A protein surface that mixes nonpolar side chains with acidic and basic ones poses a chemical problem: a binder must cover the greasy patches without burying unpaired charges. The largely helical site examined here, on the FlgN protein from Proteinivoraceae, was such a surface. All structures and binding outcomes below were computed, and none was measured.

Target sequence: MREIYIKKMAENLKEQTKGYKELLKYSEEKRAALVLAKMEALDSIIQQEEELIKKLGAFELERLEIQKNLANALNIPHEDLRWENLKNILKKEEQQHLQGITEELRKVIEKIADVNALNKKLLDQSLKMVQLSLNTIAGEEEKIYSKTPKPKGKGGSFLDIKA

Starting nanobody (VHH) sequence: QVQLVESGGGLVQTGDSLRLSCAASGRTSSTYVMGWFRQAPGKERELVAAINEILRITYYADFAKGRFTISRDNAKNMLYLRMSSLKPEDTAVYYCAASRSFGAYLRPDEVDYWGQGTQVTVSS

Predicted structure:
Amino acid sequence: MREIYIKKMAENLKEQTKGYKELLKYSEEKRAALVLAKMEALDSIIQQEEELIKKLGAFELERLEIQKNLANALNIPHEDLRWENLKNILKKEEQQHLQGITEELRKVIEKIADVNALNKKLLDQSLKMVQLSLNTIAGEEEKIYSKTPKPKGKGGSFLDIKA
Amino acid sequence: QVQLVESGGGLVQTGDSLRLSCAASGRTSSTYVMGWFRQAPGKERELVAAINEILRITYYADFAKGRFTISRDNAKNMLYLRMSSLKPEDTAVYYCAASRSFGAYLRPDEVDYWGQGTQVTVSS
């Protein structure tokens, strides 16, 4: 029973690691799109990122359920089963296997956090520039059309741009 | 260094609703999980709810399920706990928490940053 849940844990963590590596790829593509101001590419990347985040969230909830089942199989309270306790219960080979997977996962998550922080700054700067450009375009639009009257009711927004 | 400041606590009656707020400031990019803990007199701090920002998933303690809602506003760096159907046993100091740990669940010993706490008192 415990062997089945240990195997399921390792498989789940491998799938999470694979998904986070893909998420890191999207985060880096988002950065490139922000730097190059490629707004159509940015929207597509965000949609793919959202779908992947949903999948990874489901994997993490599954991991928590596997952890509960493992705790039950070991006759310990769910609250007492943490990585440090689980690591000490495992056979040497199981410990090394899971430790390798979790270390790789942690490294990828750290890289994602770093890229996401940069992307947040780039997005904030882009939004400020869009707001300034909207104000300038409103003034420049009036100058460009100064020889021909323009209907006042044209105040539609620019396309909704999201990171 | 992350600073957390809670607000919104107070004295309410059984059945009332209350929303707690937590303003986060400083270097928050590596705090993957935020949450709310509570501590009643003579008891240990216990997790109420947690939210993982990367995965956008939430966890609730059994006593909180169906009554409490955790949410975050990333633009304002705010964490919220909406509490409804409050009971006298919900009386406690509520703490905002942030952690560099990753996952859907958060233990007190995994918390890297605590707020000062805000008192919630629910009268009969």

Residues are numbered sequentially along each chain, not by an antibody scheme. Every replacement was made in the nanobody, on the best design up to that point (the parent).

## Design 1

With I54P, R56F, A104T and R107E, the design ranked far worse than the starting parent. There, binder Arg56 in CDR2 had formed a salt bridge with target Glu50, and the backbone of Ala104 in CDR3 had hydrogen-bonded to target Glu60. Phenylalanine cannot supply that bridge, but no reliable pose emerged to show which replacement mattered.

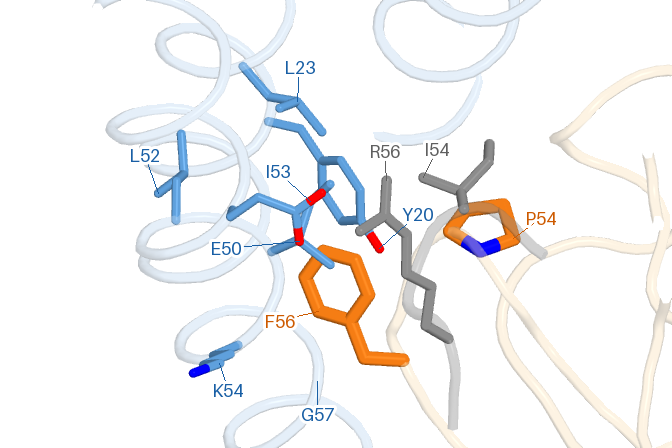
R56F and I54P laid onto the parent's pose near target Tyr20, Leu23, Glu50 and Ile53, with old side chains gray, new ones orange and target residues blue. Throughout, dashed lines are the polar contacts of just the one model drawn; the text counts only contacts that most of the models share.

## Design 2

L55I, R56G, I57L and R107G together were predicted to impair binding severely. The parent's Leu55 and Ile57 had rested against the target around Glu60, while Arg56 had reached target Glu50. Three consecutive CDR2 contact residues thus changed at once, and the variant could not be placed with confidence.

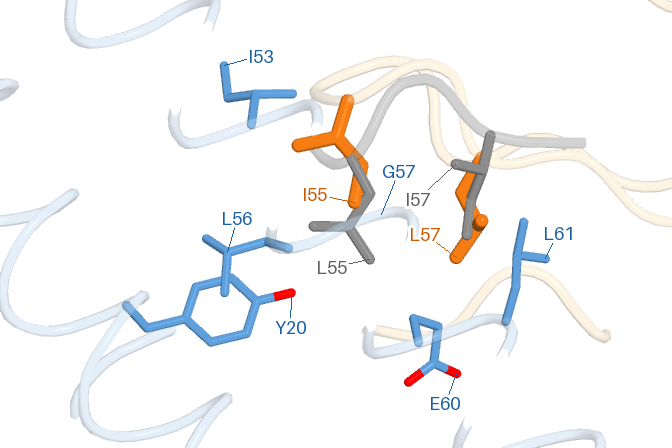
L55I and I57L laid onto the parent's pose beside target Tyr20, Leu56, Gly57 and Glu60.

## Design 3

The predicted effect of G103L alone was negative. Gly103 in CDR3 had only grazed target Glu60, and the leucine variant gave no dependable pose, so the contacts left the decline unexplained.

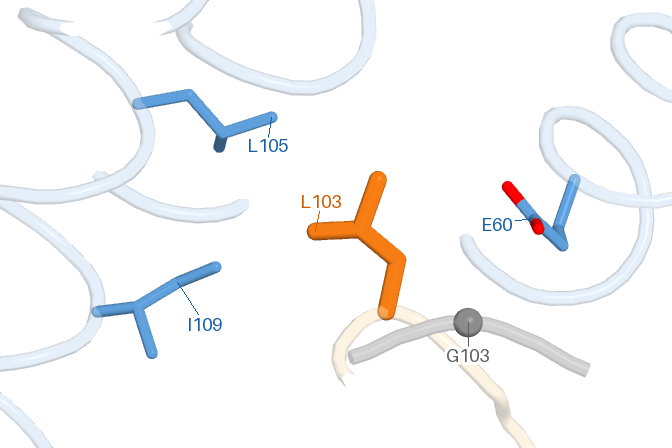
G103L with target Glu60, Leu105 and Ile109.

## Design 4

R56H ranked worse than the parent. Arginine had paired with target Glu50 and lain against Ile53, whereas histidine met target Ala113 in a different binding pose. The shorter, mostly neutral side chain probably could not sustain an ion pair that had helped orient the nanobody.

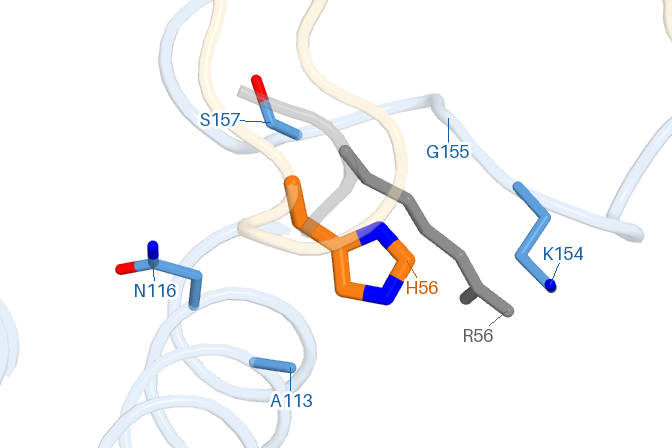
R56H, with the old binder laid onto the new pose, near target Ala113 and Asn116.

## Design 5

Combining I54T, L55F, R56T and G103K was expected to reduce affinity sharply. The set removed the arginine that paired with target Glu50 and enlarged the residue facing target Tyr20 and Leu56. Without a credible pose, these effects could not be separated.

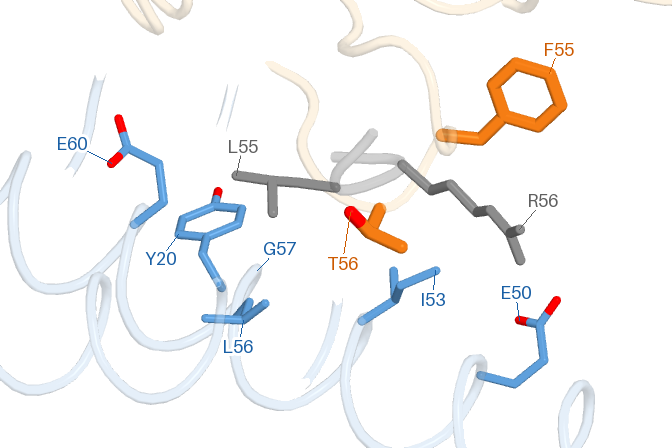
L55F and R56T laid onto the parent's pose near target Tyr20, Glu50, Ile53 and Leu56.

## Design 6

Y32K, L55Y, R56K and D109Y had a strongly negative predicted effect. In the parent, Tyr32 of CDR1 had covered target Ile109 and Ala113, and Asp109 of CDR3 had formed a salt bridge with target Arg82. Lysine preserved the charge at binder position 56, but the model found no secure arrangement in which to judge it.

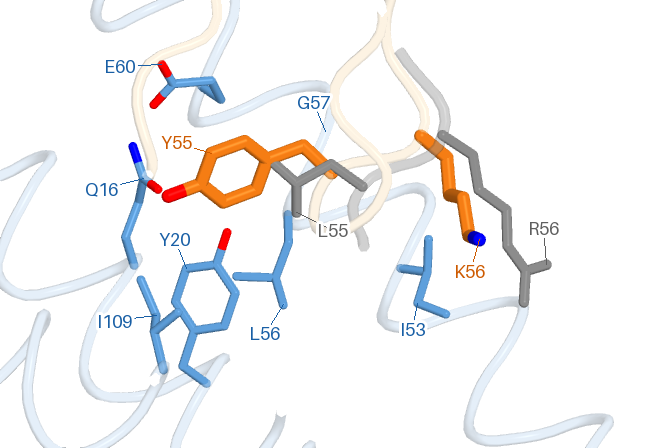
L55Y and R56K laid onto the parent's pose near target Tyr20, Ile53, Leu56 and Glu60.

## Design 7

The design carrying Y32V, L55M, I57T and A104K ranked far worse. All four original binder residues had packed against the target, at Ile109 and Ala113 or around Glu60. The pose became uncertain even though binder Arg56 was retained, suggesting that this packing also mattered.

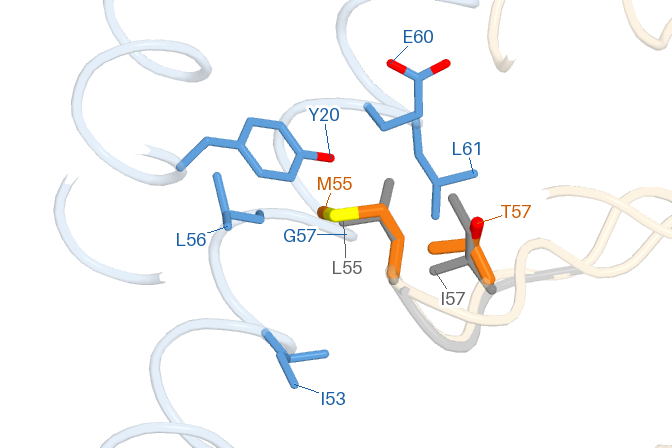
L55M and I57T laid onto the parent's pose beside target Tyr20, Leu56, Gly57 and Leu61.

## Design 8

Y32F, G103L, R107G and D109G left the ranking essentially unchanged, and the starting sequence remained the parent. Binder Phe32 kept the tyrosine's packing on target Ile109 and Ala113. In a shifted pose, binder Leu103 reached target Arg63 and Trp83, while the new glycines gave up the contacts around target Arg82. Gains and losses may have cancelled. Evidently the leucine of design 3 could be accommodated in another context.

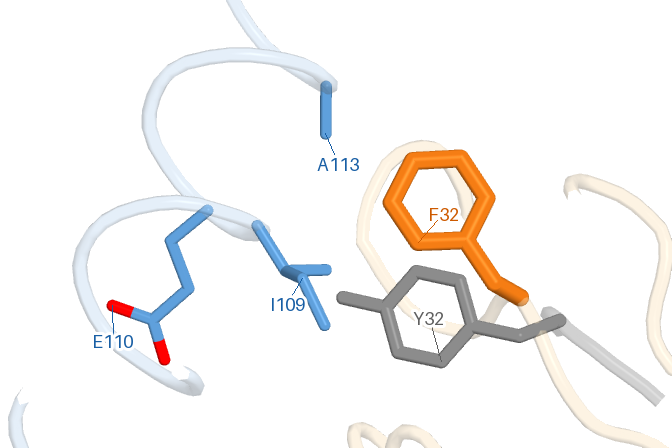
Y32F with target Ile109, Glu110 and Ala113.

## Design 9

L55P with A104S was predicted to impair binding. Binder Ser104 preserved the backbone hydrogen bond to target Glu60, but Pro55 lacked the leucine's contact with target Tyr20. Binder Tyr32 also left target Ile109 and Ala113. Thinner nonpolar packing was a plausible cause, although neither replacement was tested alone.

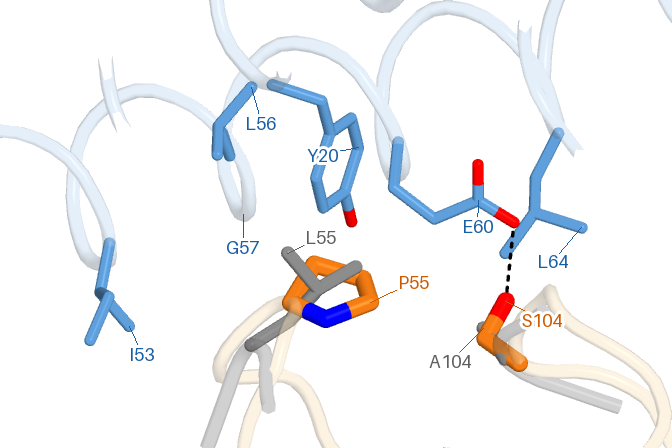
L55P and A104S with target Tyr20, Leu56, Glu60 and Leu64.

## Design 10

R107G on its own ranked better and became the parent. Arg107 in CDR3 had hydrogen-bonded to the target backbone at Glu79 and Leu81, but had also pressed against the similarly charged target Arg82. Glycine made no lasting contact, so relief from repulsion may have outweighed the lost bonds. In designs 2 and 8, the accompanying replacements had presumably masked this benefit.

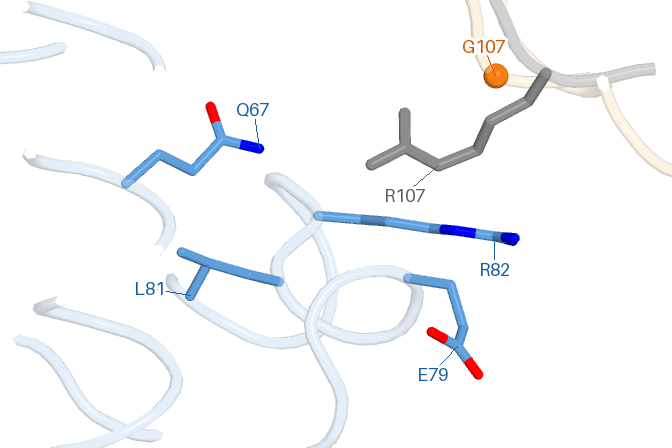
R107G with target Glu79, Leu81 and Arg82.

## Design 11

F102M was expected to reduce affinity. The parent's Phe102 in CDR3 had lain on target Leu105 and Ile109, whereas methionine held no stable contact. The pose shifted, and binder Tyr32 lost target Ile109. A flat, rigid ring appeared to suit this nonpolar patch better than a flexible chain.

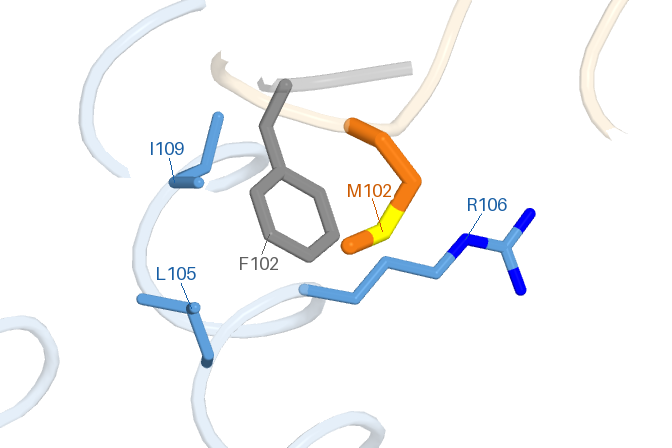
F102M with target Leu105, Arg106 and Ile109.

## Design 12

S29H and G103W were predicted to improve binding greatly, and both were carried forward. Where glycine had hardly met the target, binder Trp103 packed against target Leu13, Arg63, Trp83, Thr102 and Leu105. In CDR1, His29 settled on target Ala117, which serine had only brushed. The broad indole ring probably contributed more by filling vacant space, but neither replacement was isolated.

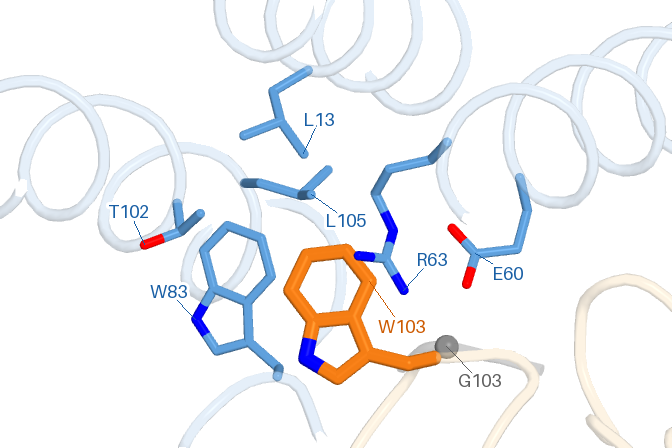
G103W among target Leu13, Arg63, Trp83, Thr102 and Leu105.

## Design 13

For I54L, L55I, Y105D and E110D, the predicted effect was positive, and this design became the parent. Binder Tyr105 had rested on target Leu81 and Arg82. In a shifted pose, Asp105 instead formed a salt bridge with target Arg63 and hydrogen bonds to Gln67 and the Trp83 backbone. In CDR2, Leu54 gained target Leu23, and Ile55 kept target Tyr20 and Glu60.

Binder Asp110 made a backbone hydrogen bond with target Glu84, and framework Asp62 bonded to target His78 and Glu79. The new polar contacts may have offset the placement of these aspartates near target Glu60, Glu84 and Glu79, though no single replacement could be credited.

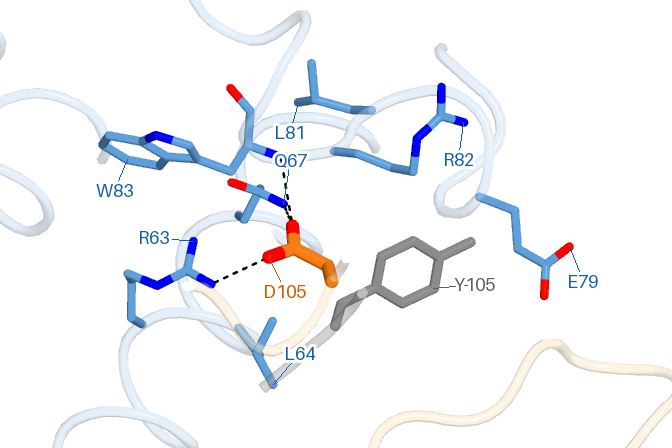
Y105D with target Arg63, Leu64, Gln67, Arg82 and Trp83.

## Design 14

Y32S, I55H, F102L and W103Y ranked far below the parent. Binder Ser32 lost the tyrosine's packing on target Ile109 and Ala113 and its hydrogen bond to Asn116. His55 lost target Tyr20, and Leu102 moved from target Tyr20 and Ile109 to Leu105 and Arg106. Tyr103 kept most of the tryptophan's partners but not target Leu105. The decline plausibly reflected eroded packing across all three loops.

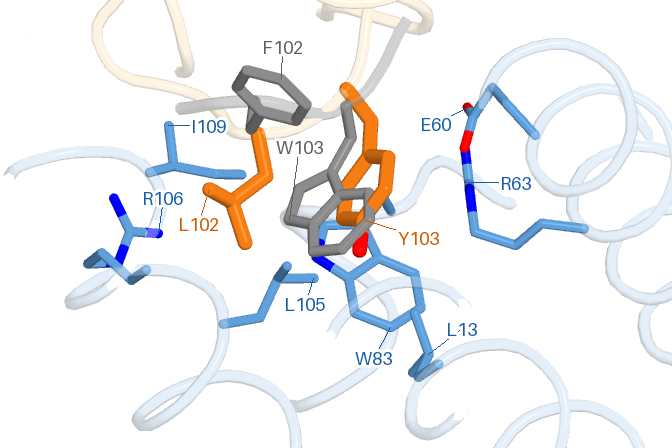
W103Y and F102L with target Leu13, Arg63, Trp83, Leu105 and Ile109.

## Design 15

F102N with A104G was predicted to impair binding, and the parent was kept. Binder Phe102 had contacted target Tyr20 and Ile109, but the small, polar asparagine scarcely reached Ile109. Binder residue 104 only skimmed the target before and after. As in design 11, loss of the aromatic ring was the likelier cause, though added flexibility from glycine could have contributed.

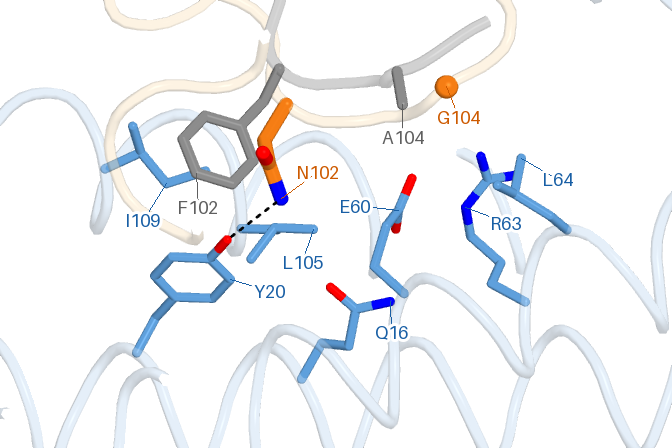
F102N and A104G with target Tyr20, Glu60, Arg63 and Ile109.

## What the predictions favored

Design 13 was the best overall, ranking far better than the start with a confidently modelled interface. It carried S29H, I54L, L55I, G103W, Y105D, R107G and E110D.

Final sequence: QVQLVESGGGLVQTGDSLRLSCAASGRTHSTYVMGWFRQAPGKERELVAAINELIRITYYADFAKGRFTISRDNAKNMLYLRMSSLKPEDTAVYYCAASRSFWADLGPDDVDYWGQGTQVTVSS

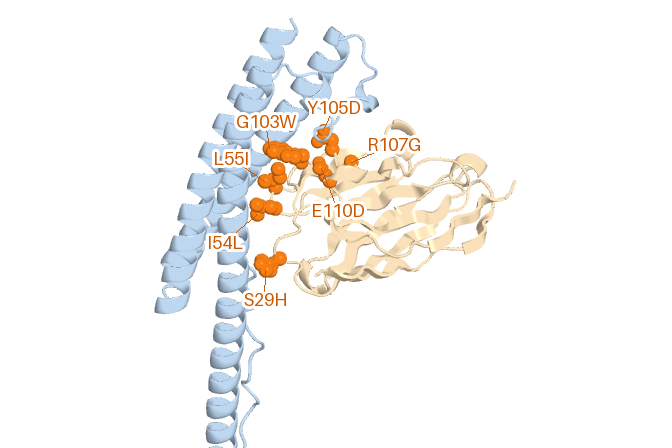
The final complex, with the target pale blue, the binder pale orange and side chains that differ from the start as orange spheres.

The predictions favored aromatic residues at the core of the binder's interface: tryptophan at 103 among target Leu13, Arg63, Trp83 and Leu105, phenylalanine at 102 against target Tyr20 and Ile109, and a ring at 32 over target Ile109 and Ala113. Aliphatic side chains at binder positions 54, 55 and 57 covered the target surface from Tyr20 and Leu23 to Leu61.

Charges were favored where they had partners, with binder Arg56 facing target Glu50 and Asp105 facing target Arg63. Single replacements supported Arg56, Phe102 and Gly107, whereas the other preferences rested on combined changes. The predictions argued against arginine at binder position 107 beside target Arg82, against giving up the Glu50 salt bridge, and against trading the interface rings at 32 and 102 for small, polar or flexible side chains.